Mutating a minibinder against glycine cleavage system H protein

The target is glycine cleavage system H protein from a Planctomycetota bacterium: MRPSDRSYAESHEWAKLNGDIVLVGITDFAVEQLGELVYLDLPKPGRVLRKGESFGEVESVKAVSDLYAPADGEIVEVNSALSDDLDTLQTDPFGGGWLIKLRIKAPAQALSGLLDAKSYEQRVAAAH

The starting design is a helical minibinder of 63 residues: PDIEDMTYEELLRLKEEAYEEYPEEKEELEGAPEEERKEAKNDVQRLMKAIKKRIKELEEEAQ

This is the structural model for those sequences.
């Protein structure tokens, strides 16, 4: 069962709200579908994103996937450790494998339209 | 290999060769010490990072 403390996009990003910060990463399903990861491109802090906007790219030997913002916000932190240790994204995608932190202005509505964990589980089960 | 001296097409070929070779190398290292397996993965990750950086530079120069 994937974590219930966060929301999920259909494009397989997760978003965890804590105050006015949204922590963003990709799910274990996304990692599984990509295979062994070999490349990750993330933006710099200060970039302002709109929900659905591509903010980066992850690549394996068999597939490339864009990374999409699950909410509107400004990037205030990027997980720079991943540039030197991409394996953490693969082995701990819900923990140390986080990608960016967004500062948001309207927390109550920030993750509107995303899937909860149970809905996401049903979507990934149907995809198999 | 001197990534900075390669043409765009040579870089694309190098990328594809790396993607074909790494799965075979990974299979050959099955059962090898973890350090050796991780070194092979780190090598392909560093190579891909260099290739992608150079490809982006060339694409920007073409615009």
């Amino acid at each position: 069962m994937r974590p219930s403390d966060r929301s999920y996009a259909e494009s397989h990003e997760w978003a965890k709200l804590n105050g006015d910060i949204v922590l963003v990463g990709i799910t274990d399903f996304a990692v599984e579908q990509l295979g062994e990861l070999v490349y990750l491109d993330l933006p710099k802090p200060g970039r302002v994103l709109r929900k659905g906007e591509s903010f980066g790219e992850v690549e394996s030997v068999k597939a490339v996937s864009d990374l999409y913002a699950p909410a509107d916000g400004e990037i205030v932190e990027v997980n720079s450790a991943l540039s030197d240790d991409l394996d953490t994204l693969q082995t701990d995608p819900f923990g140390g494998g986080w990608l960016i932190k967004l500062r948001i202005k309207a927390p109550a509505q920030a993750l509107s339209g995303l899937l909860d964990a149970k809905s996401y589980e049903q979507r990934v089960a149907a995809a198999h | 290999p001197d990534i900075e001296d390669m043409t765009y097409e040579e870089l694309l070929r190098l990328k594809e060769e790396a993607y074909e070779e790494y799965p075979e190398e990974k299979e050959e290292l099955e059962g090898a010490p973890e350090e050796e397996r991780k070194e092979a993965k780190n090598d392909v990750q560093r190579l891909m990072k260099a290739i992608k950086k150079r490809i982006k530079e060339l694409e920007e120069e073409a615009q």

The site on the target includes strand residues Val38, Tyr39, Leu40, Glu57, Glu59 and Ser60, loop residues Glu36 and Val61, and a mostly helical stretch from Leu82 to Asp87. It mixes hydrophobic side chains with many acidic ones.

All structures here are predictions, and every binding outcome is computed from them, not measured. Each candidate is made from the best design so far, the parent, and compared with it. The first parent is the starting design, which the model cannot place on the target with confidence.

The first candidate, K41E, is predicted to weaken binding. It reverses a charge on the binder's second helix, which might be unwelcome near an acidic surface, but neither version has a reliable pose in which to check that.

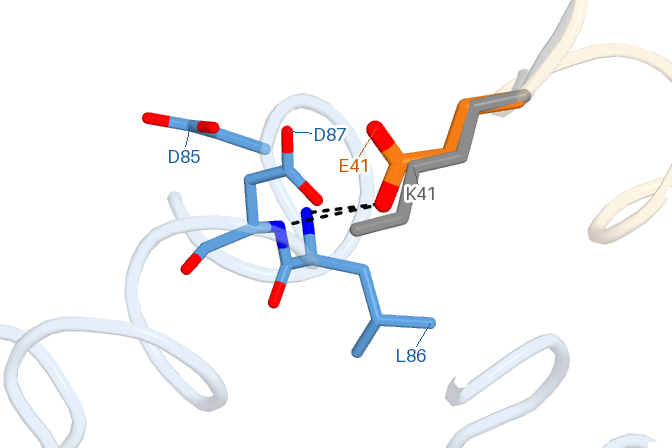
K41E near target Asp85, Leu86 and Asp87, with the old binder laid onto the new pose, the old side chain in gray, the new one in orange and target residues in blue. Here and below, any dashes link polar atoms that lie close in one sampled model; the description keeps to bonds found in a majority of the models.

With K52E/K56R, the modelled interaction gets weaker. Both mutations are on the second helix, one reversing a positive charge and the other keeping one. The pose is still uncertain, so contacts offer no explanation.

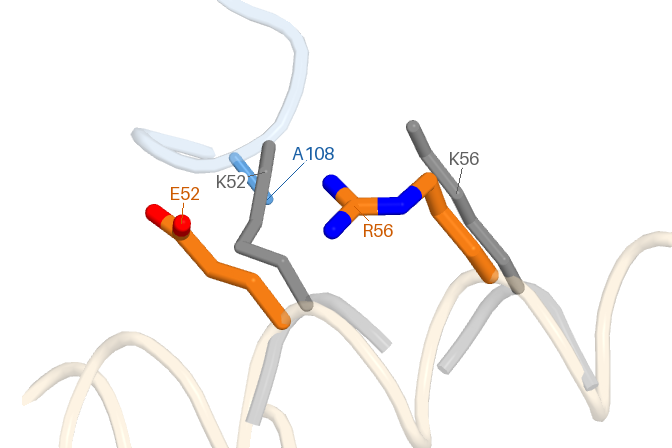
K52E/K56R with target Ala108, the old binder laid onto the new pose.

M48Y is less likely to bind, by the model. Trading a flexible methionine for a bulky aromatic ring on the same helix leaves the binder without a settled position.

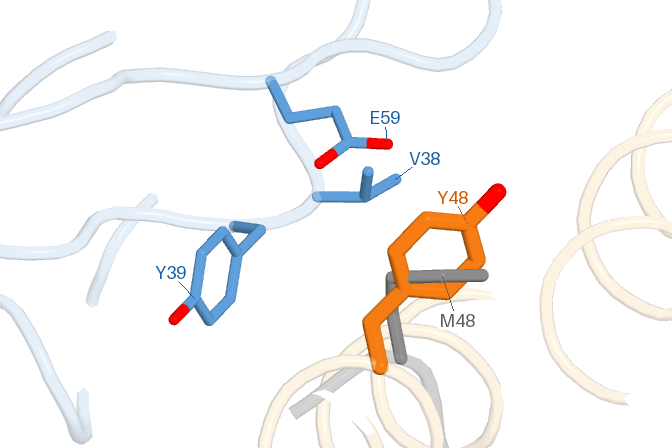
M48Y with target Val38, Tyr39 and Glu59.

For K52N, predicted affinity is lower. A long, positive side chain becomes short and neutral, again with no dependable pose to interpret.

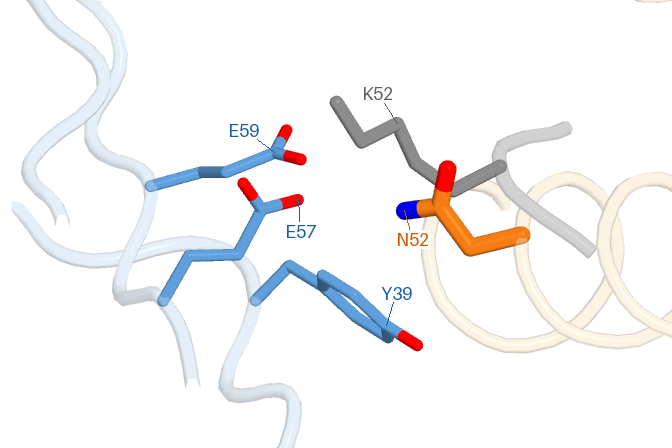
K52N with target Tyr39, Glu57 and Glu59.

Q45Y is predicted to strengthen binding, and the binder now docks with confidence. Its new Tyr45, on the second helix, rests against target Tyr39 and the run from Ser83 to Leu86, and hydrogen bonds to the backbone of target Leu82. A broad ring tipped with a hydroxyl can cover surface and satisfy a backbone group at once, which probably anchors the helix. This candidate becomes the parent.

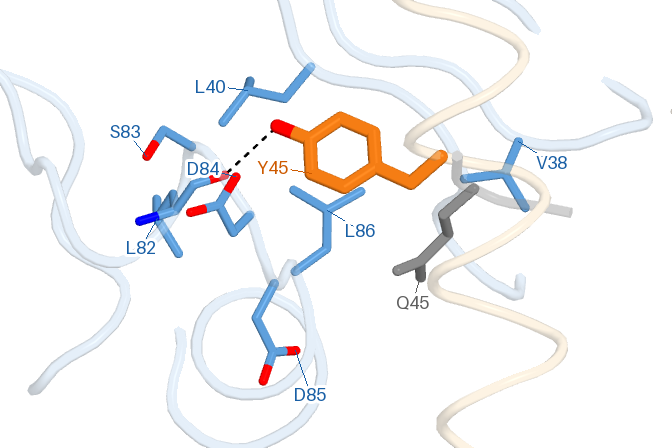
Q45Y with target Val38, Leu40 and Leu82 through Leu86.

M48L/K52S makes the modelled interaction much weaker, and the pose becomes uncertain again. In the parent, binder Met48 and Lys52 both lie against target Tyr39, and Lys52 forms salt bridges with target Glu57 and Glu59. Serine has neither the reach nor the charge for that job, although the branched leucine could also contribute to the loss.

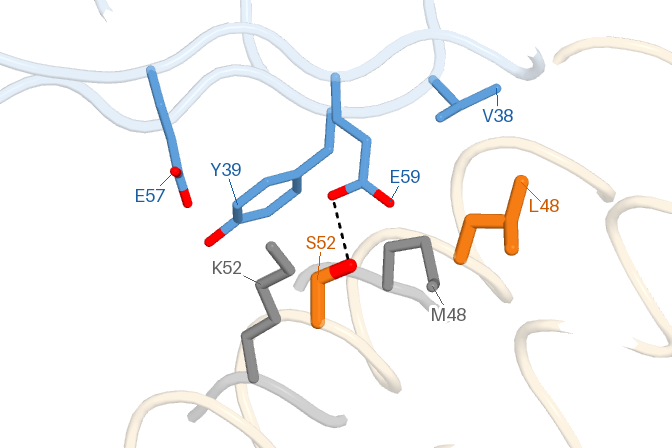
M48L/K52S with target Val38, Tyr39, Glu57 and Glu59.

With D2P/K38R, predicted affinity is higher. On the second helix, binder Lys38 had a salt bridge to target Asp85. Arg38 keeps it and also pairs with and leans on target Asp87, while binder Asn42 gains a hydrogen bond and packing with Asp85. Arginine's wide charged group plausibly suits these neighboring carboxylates. Binder position 2, in a loop, has no lasting target contact either way, but its effect cannot be separated out. Both mutations are carried forward.

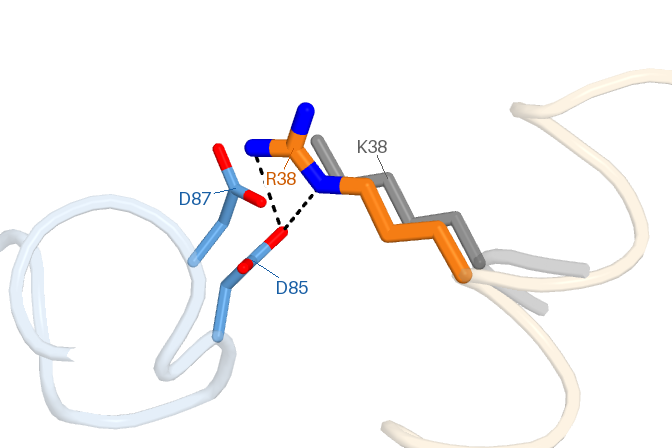
K38R with target Asp85 and Asp87.

E9A/P23V leaves predicted binding about the same. Both are on the binder's first helix, where position 9 stays clear of the target and Val23 sits against target Val61, which the proline only grazed. Binder Tyr19 and Val44 gain packing too, but binder Lys41 loses a salt bridge to target Glu36, and binder Glu34 comes near the like charge of target Asp87. Gains and costs may cancel, and the parent stays.

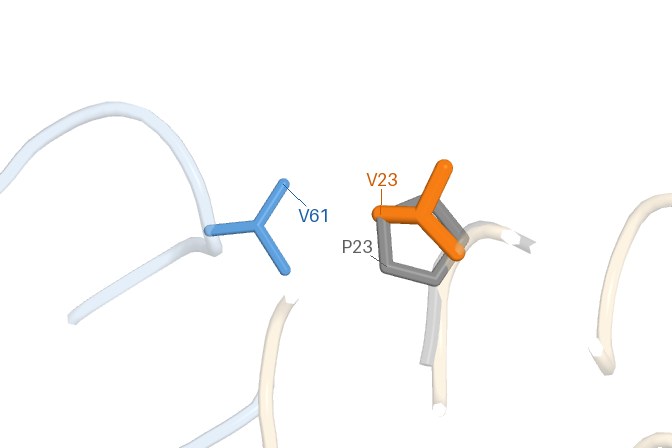
P23V with target Val61.

For Y19L/K26M, the modelled interaction gets stronger, even though both first-helix positions give up contacts. Binder Tyr19 touched target Val38 and Val61 and hydrogen bonded to Glu59, whereas Leu19 keeps only Val38. Met26 drops the lysine's packing and salt bridge with target Glu36, and binder Lys41 also stops resting on that glutamate.

The gains are elsewhere: binder Lys15 forms a salt bridge with target Glu59, and binder Val44 and Met48 close in on target Val38. The smaller leucine may let the helices settle around that valine, though neither mutation is tested alone. The pair joins the parent.

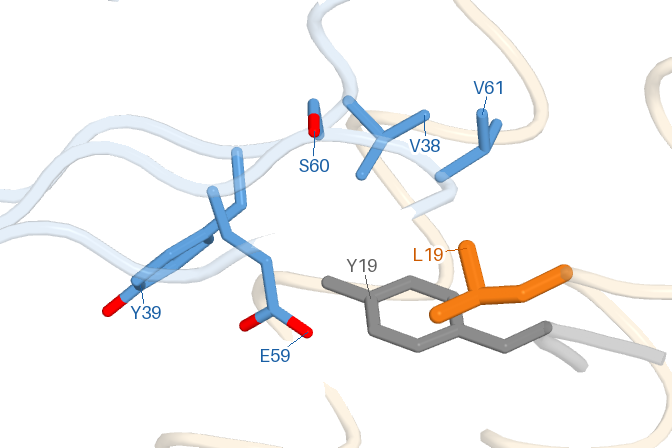
Y19L with target Val38, Tyr39, Glu59, Ser60 and Val61.

L19V/Y45L is far less likely to bind, by the model, and has no trustworthy pose. Valine shortens the side chain that met target Val38, while leucine removes the ring and hydroxyl that engaged the target around Leu82 to Leu86. Either change could be responsible.

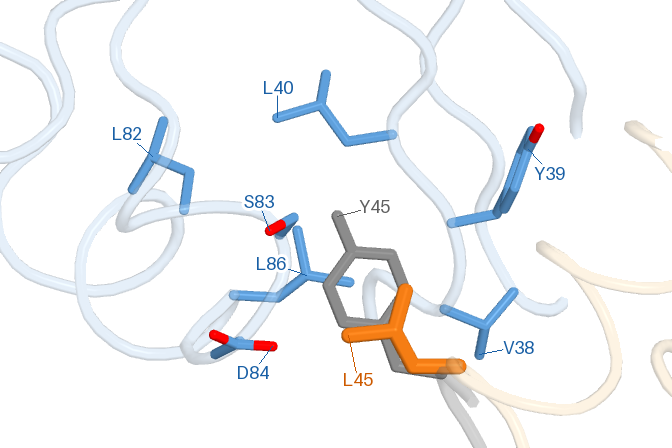
Y45L with target Val38, Tyr39, Leu40, Leu82, Ser83, Asp84 and Leu86.

K41N/Y45M is predicted to weaken binding greatly. Binder Lys41, which in this parent pairs with target Asp87, becomes an asparagine that hydrogen bonds to the backbone of target Leu37 and Leu86. Met45 retains only Ser83 and Leu86 of the tyrosine's partners and loses the bond to Leu82. Binder Tyr22 also lets go of target Glu36 and Val61. Some new packing appears elsewhere, but apparently too little to make up for these losses.

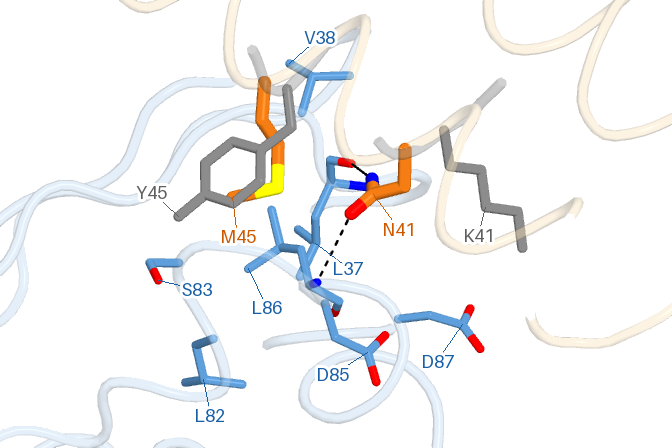
K41N/Y45M with target Leu37, Val38, Leu82, Ser83 and Asp85 through Asp87.

With L19Q, predicted affinity is much lower. The glutamine hydrogen bonds to target Glu59 and the backbone of Ser60 and touches Val61, but it abandons Val38, and binder Tyr22 loses its hydrogen bond to target Glu36. Hydrophobic cover of Val38, which both leucine and the earlier tyrosine supplied, seems worth more here than new polar bonds that must compete with water.

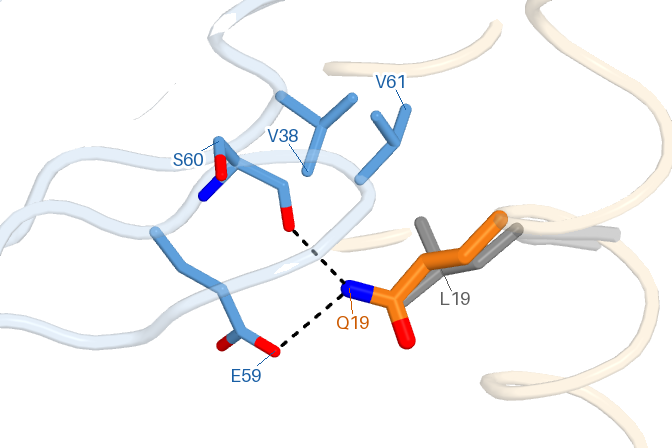
L19Q with target Val38, Glu59, Ser60 and Val61.

K52R weakens the modelled interaction. Like the lysine, binder Arg52 lies on target Tyr39 and forms salt bridges with Glu57 and Glu59, so the local contacts do not explain the result. Farther along the helix, binder Arg38 and Asn42 lose their packing on target Asp87 and Asp85 respectively, hinting that the bulkier group shifts how the helix sits.

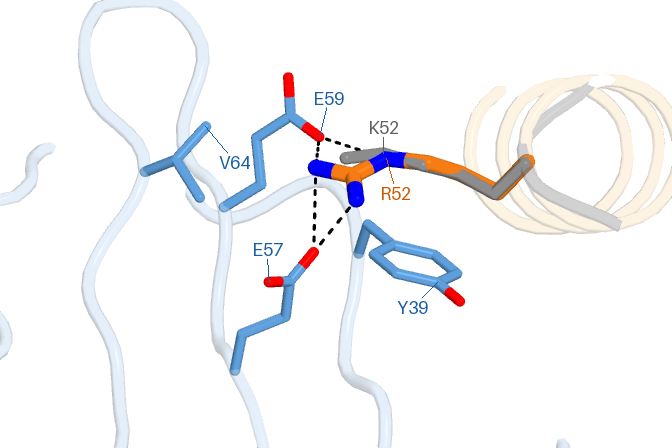
K52R with target Tyr39, Glu57, Glu59 and Val64.

Y8R/E39Q makes no real difference to predicted affinity. Neither binder position 8, on the first helix, nor 39, on the second, holds a contact with the target before or after. Binder Asn42 slips off target Asp85 at little apparent cost. Making the binder more positive away from the interface brings no clear benefit here, and the parent is kept.

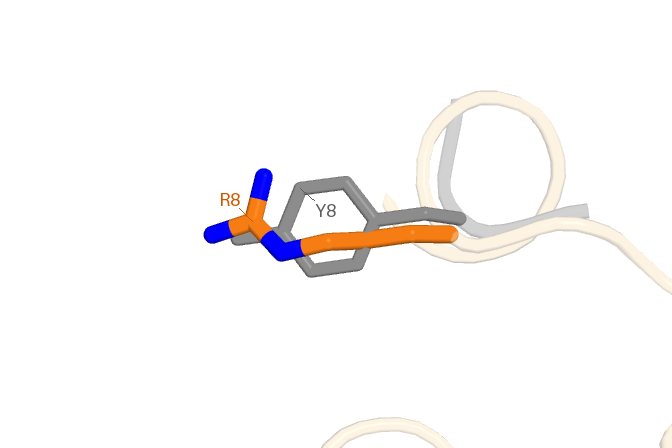
Y8R, with no target residue close enough to be drawn.

For Y45N, the modelled interaction gets much weaker. Asparagine touches target Leu86 and bonds to the backbone of Ser83, but the tyrosine's broad packing and its bond to Leu82 are gone. Binder Arg38 and Asn42 lose packing as well, and binder Lys49 loses its hydrogen bond to target Ser83, although Asn42 finds the backbone of target Asp84. As a single mutation, this isolates the value of Tyr45 and suggests that the ring also holds its neighbors in position.

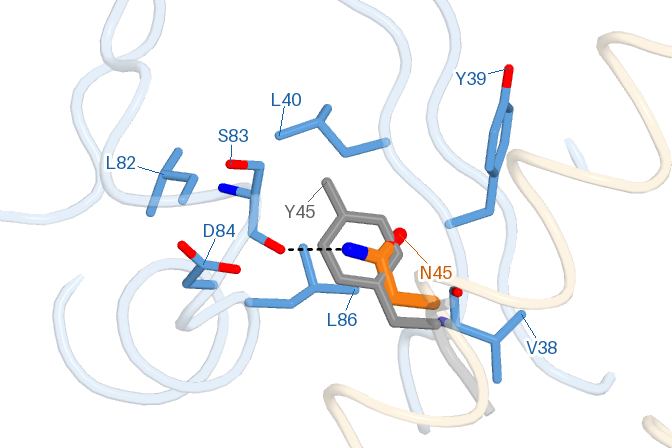
Y45N with target Val38, Tyr39, Leu40, Leu82, Ser83, Asp84 and Leu86.

Y22K/K52D is predicted to weaken binding sharply, leaving the model unsure where the binder goes. On the first helix, Tyr22 had covered target Glu36, Val38 and Val61 and hydrogen bonded to Glu36. On the second, aspartate puts a negative charge where Lys52 met target Glu57 and Glu59. With both helices disturbed, this candidate cannot separate the two effects.

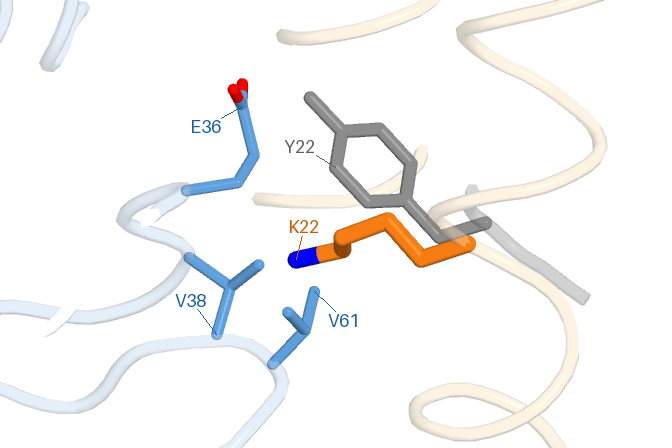
Y22K with target Glu36, Val38 and Val61, the variant laid onto the earlier design's pose.

R38Y/K49Y is much less likely to bind, by the model. Binder Tyr38 touches target Asp85 and bonds to the backbone of Asp84, but cannot keep the arginine's salt bridge. Binder Tyr49 only brushes target Tyr39, whereas the lysine lay against it and bonded to the backbone of Ser83. Binder Tyr45 also moves toward target Val38, losing Tyr39 and its bond to Leu82. The added rings appear to cost both useful positive charge and the fit of the anchor.

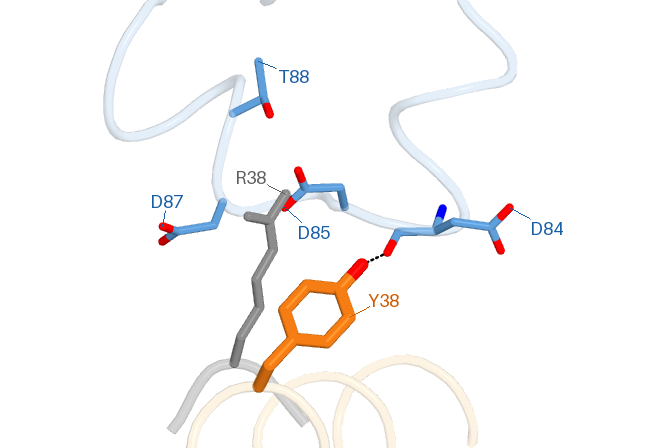
R38Y with target Asp84, Asp85, Asp87 and Thr88.

With Y45R/K49L, predicted affinity falls steeply. Binder Arg45 finds different partners, touching target Val38 and Leu86, bonding to the backbone of Leu37 and pairing with Asp87. Leu49 stays on target Tyr39 but cannot hydrogen bond to Ser83. Binder Lys56 picks up target Tyr39 and Asp41, while binder Arg38 loses its hold on target Asp85 and Asp87. The new salt bridges seem a poor exchange for the arrangement around the tyrosine, though the two mutations may share the blame.

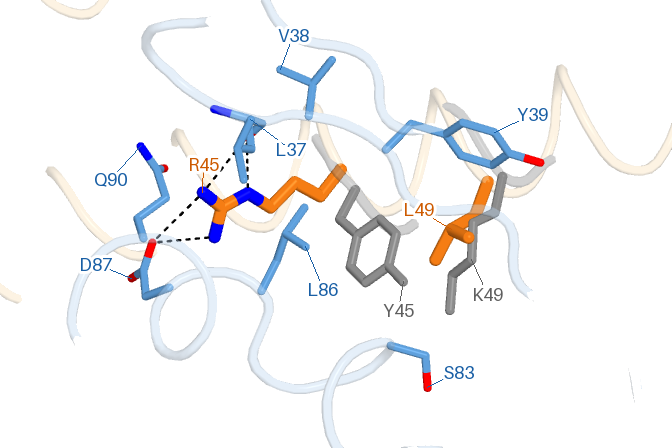
Y45R/K49L with target Leu37, Val38, Tyr39, Ser83, Leu86, Asp87 and Gln90.

K52D makes the modelled interaction much weaker, and no reliable pose remains. Aspartate is probably too short to lie along target Tyr39 and is likely repelled by Glu57 and Glu59. This mutation is enough to undo the docking alone, so the earlier Y22K/K52D result says little about binder Tyr22.

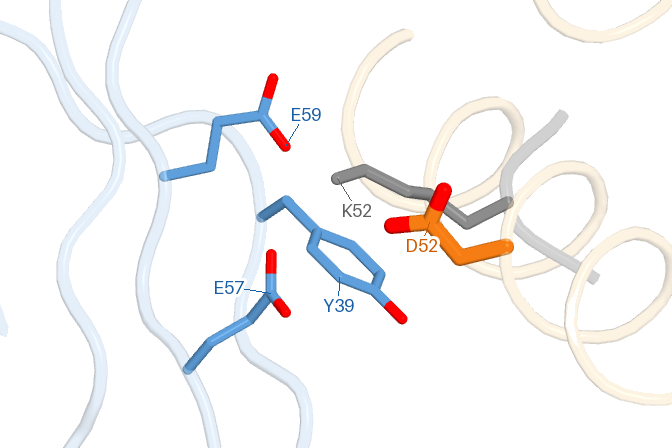
K52D with target Tyr39, Glu57 and Glu59.

The best design overall carries D2P/Y19L/K26M/K38R/Q45Y. It has a confident modelled interface and is predicted to bind far more strongly than the start.

Its sequence is: PPIEDMTYEELLRLKEEALEEYPEEMEELEGAPEEERREAKNDVYRLMKAIKKRIKELEEEAQ

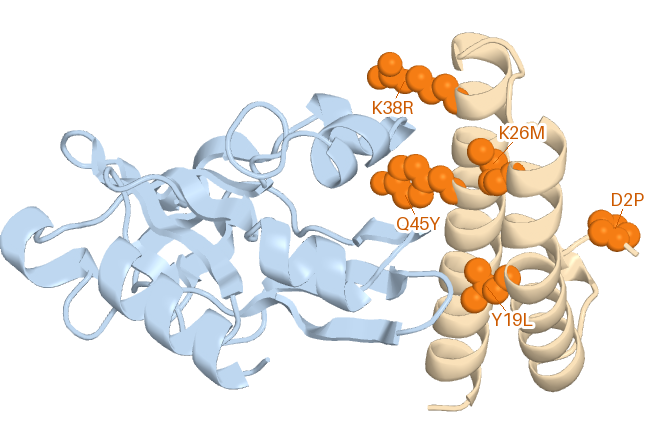
The whole final complex, with the target in pale blue, the binder in pale orange and side chains that differ from the start as orange spheres.

Above all, the predictions favor tyrosine at binder position 45, spreading across target Tyr39 and Ser83 to Leu86 and hydrogen bonding to the Leu82 backbone. Every candidate that replaces it has much lower predicted affinity. Beside that anchor, they favor hydrophobic cover for target Val38, supplied by binder Leu19, Tyr22, Val44 and Met48, with Tyr22 also reaching target Glu36 and Val61. Binder Met48, Lys49 and Lys52 add packing on target Tyr39.

Around this core, the models favor long, positive side chains facing the target's acids: binder Arg38 and Lys41 toward Asp85 and Asp87, Lys15 toward Glu59, and Lys52 toward Glu57 and Glu59. At position 52, lysine is preferred even to arginine. The predictions argue against short or acidic residues there, glutamine at 19, and tyrosines at 38 and 49 together. Extra hydrogen bonds or salt bridges are not expected to help when they come at the cost of the tyrosine anchor or the packing around target Val38.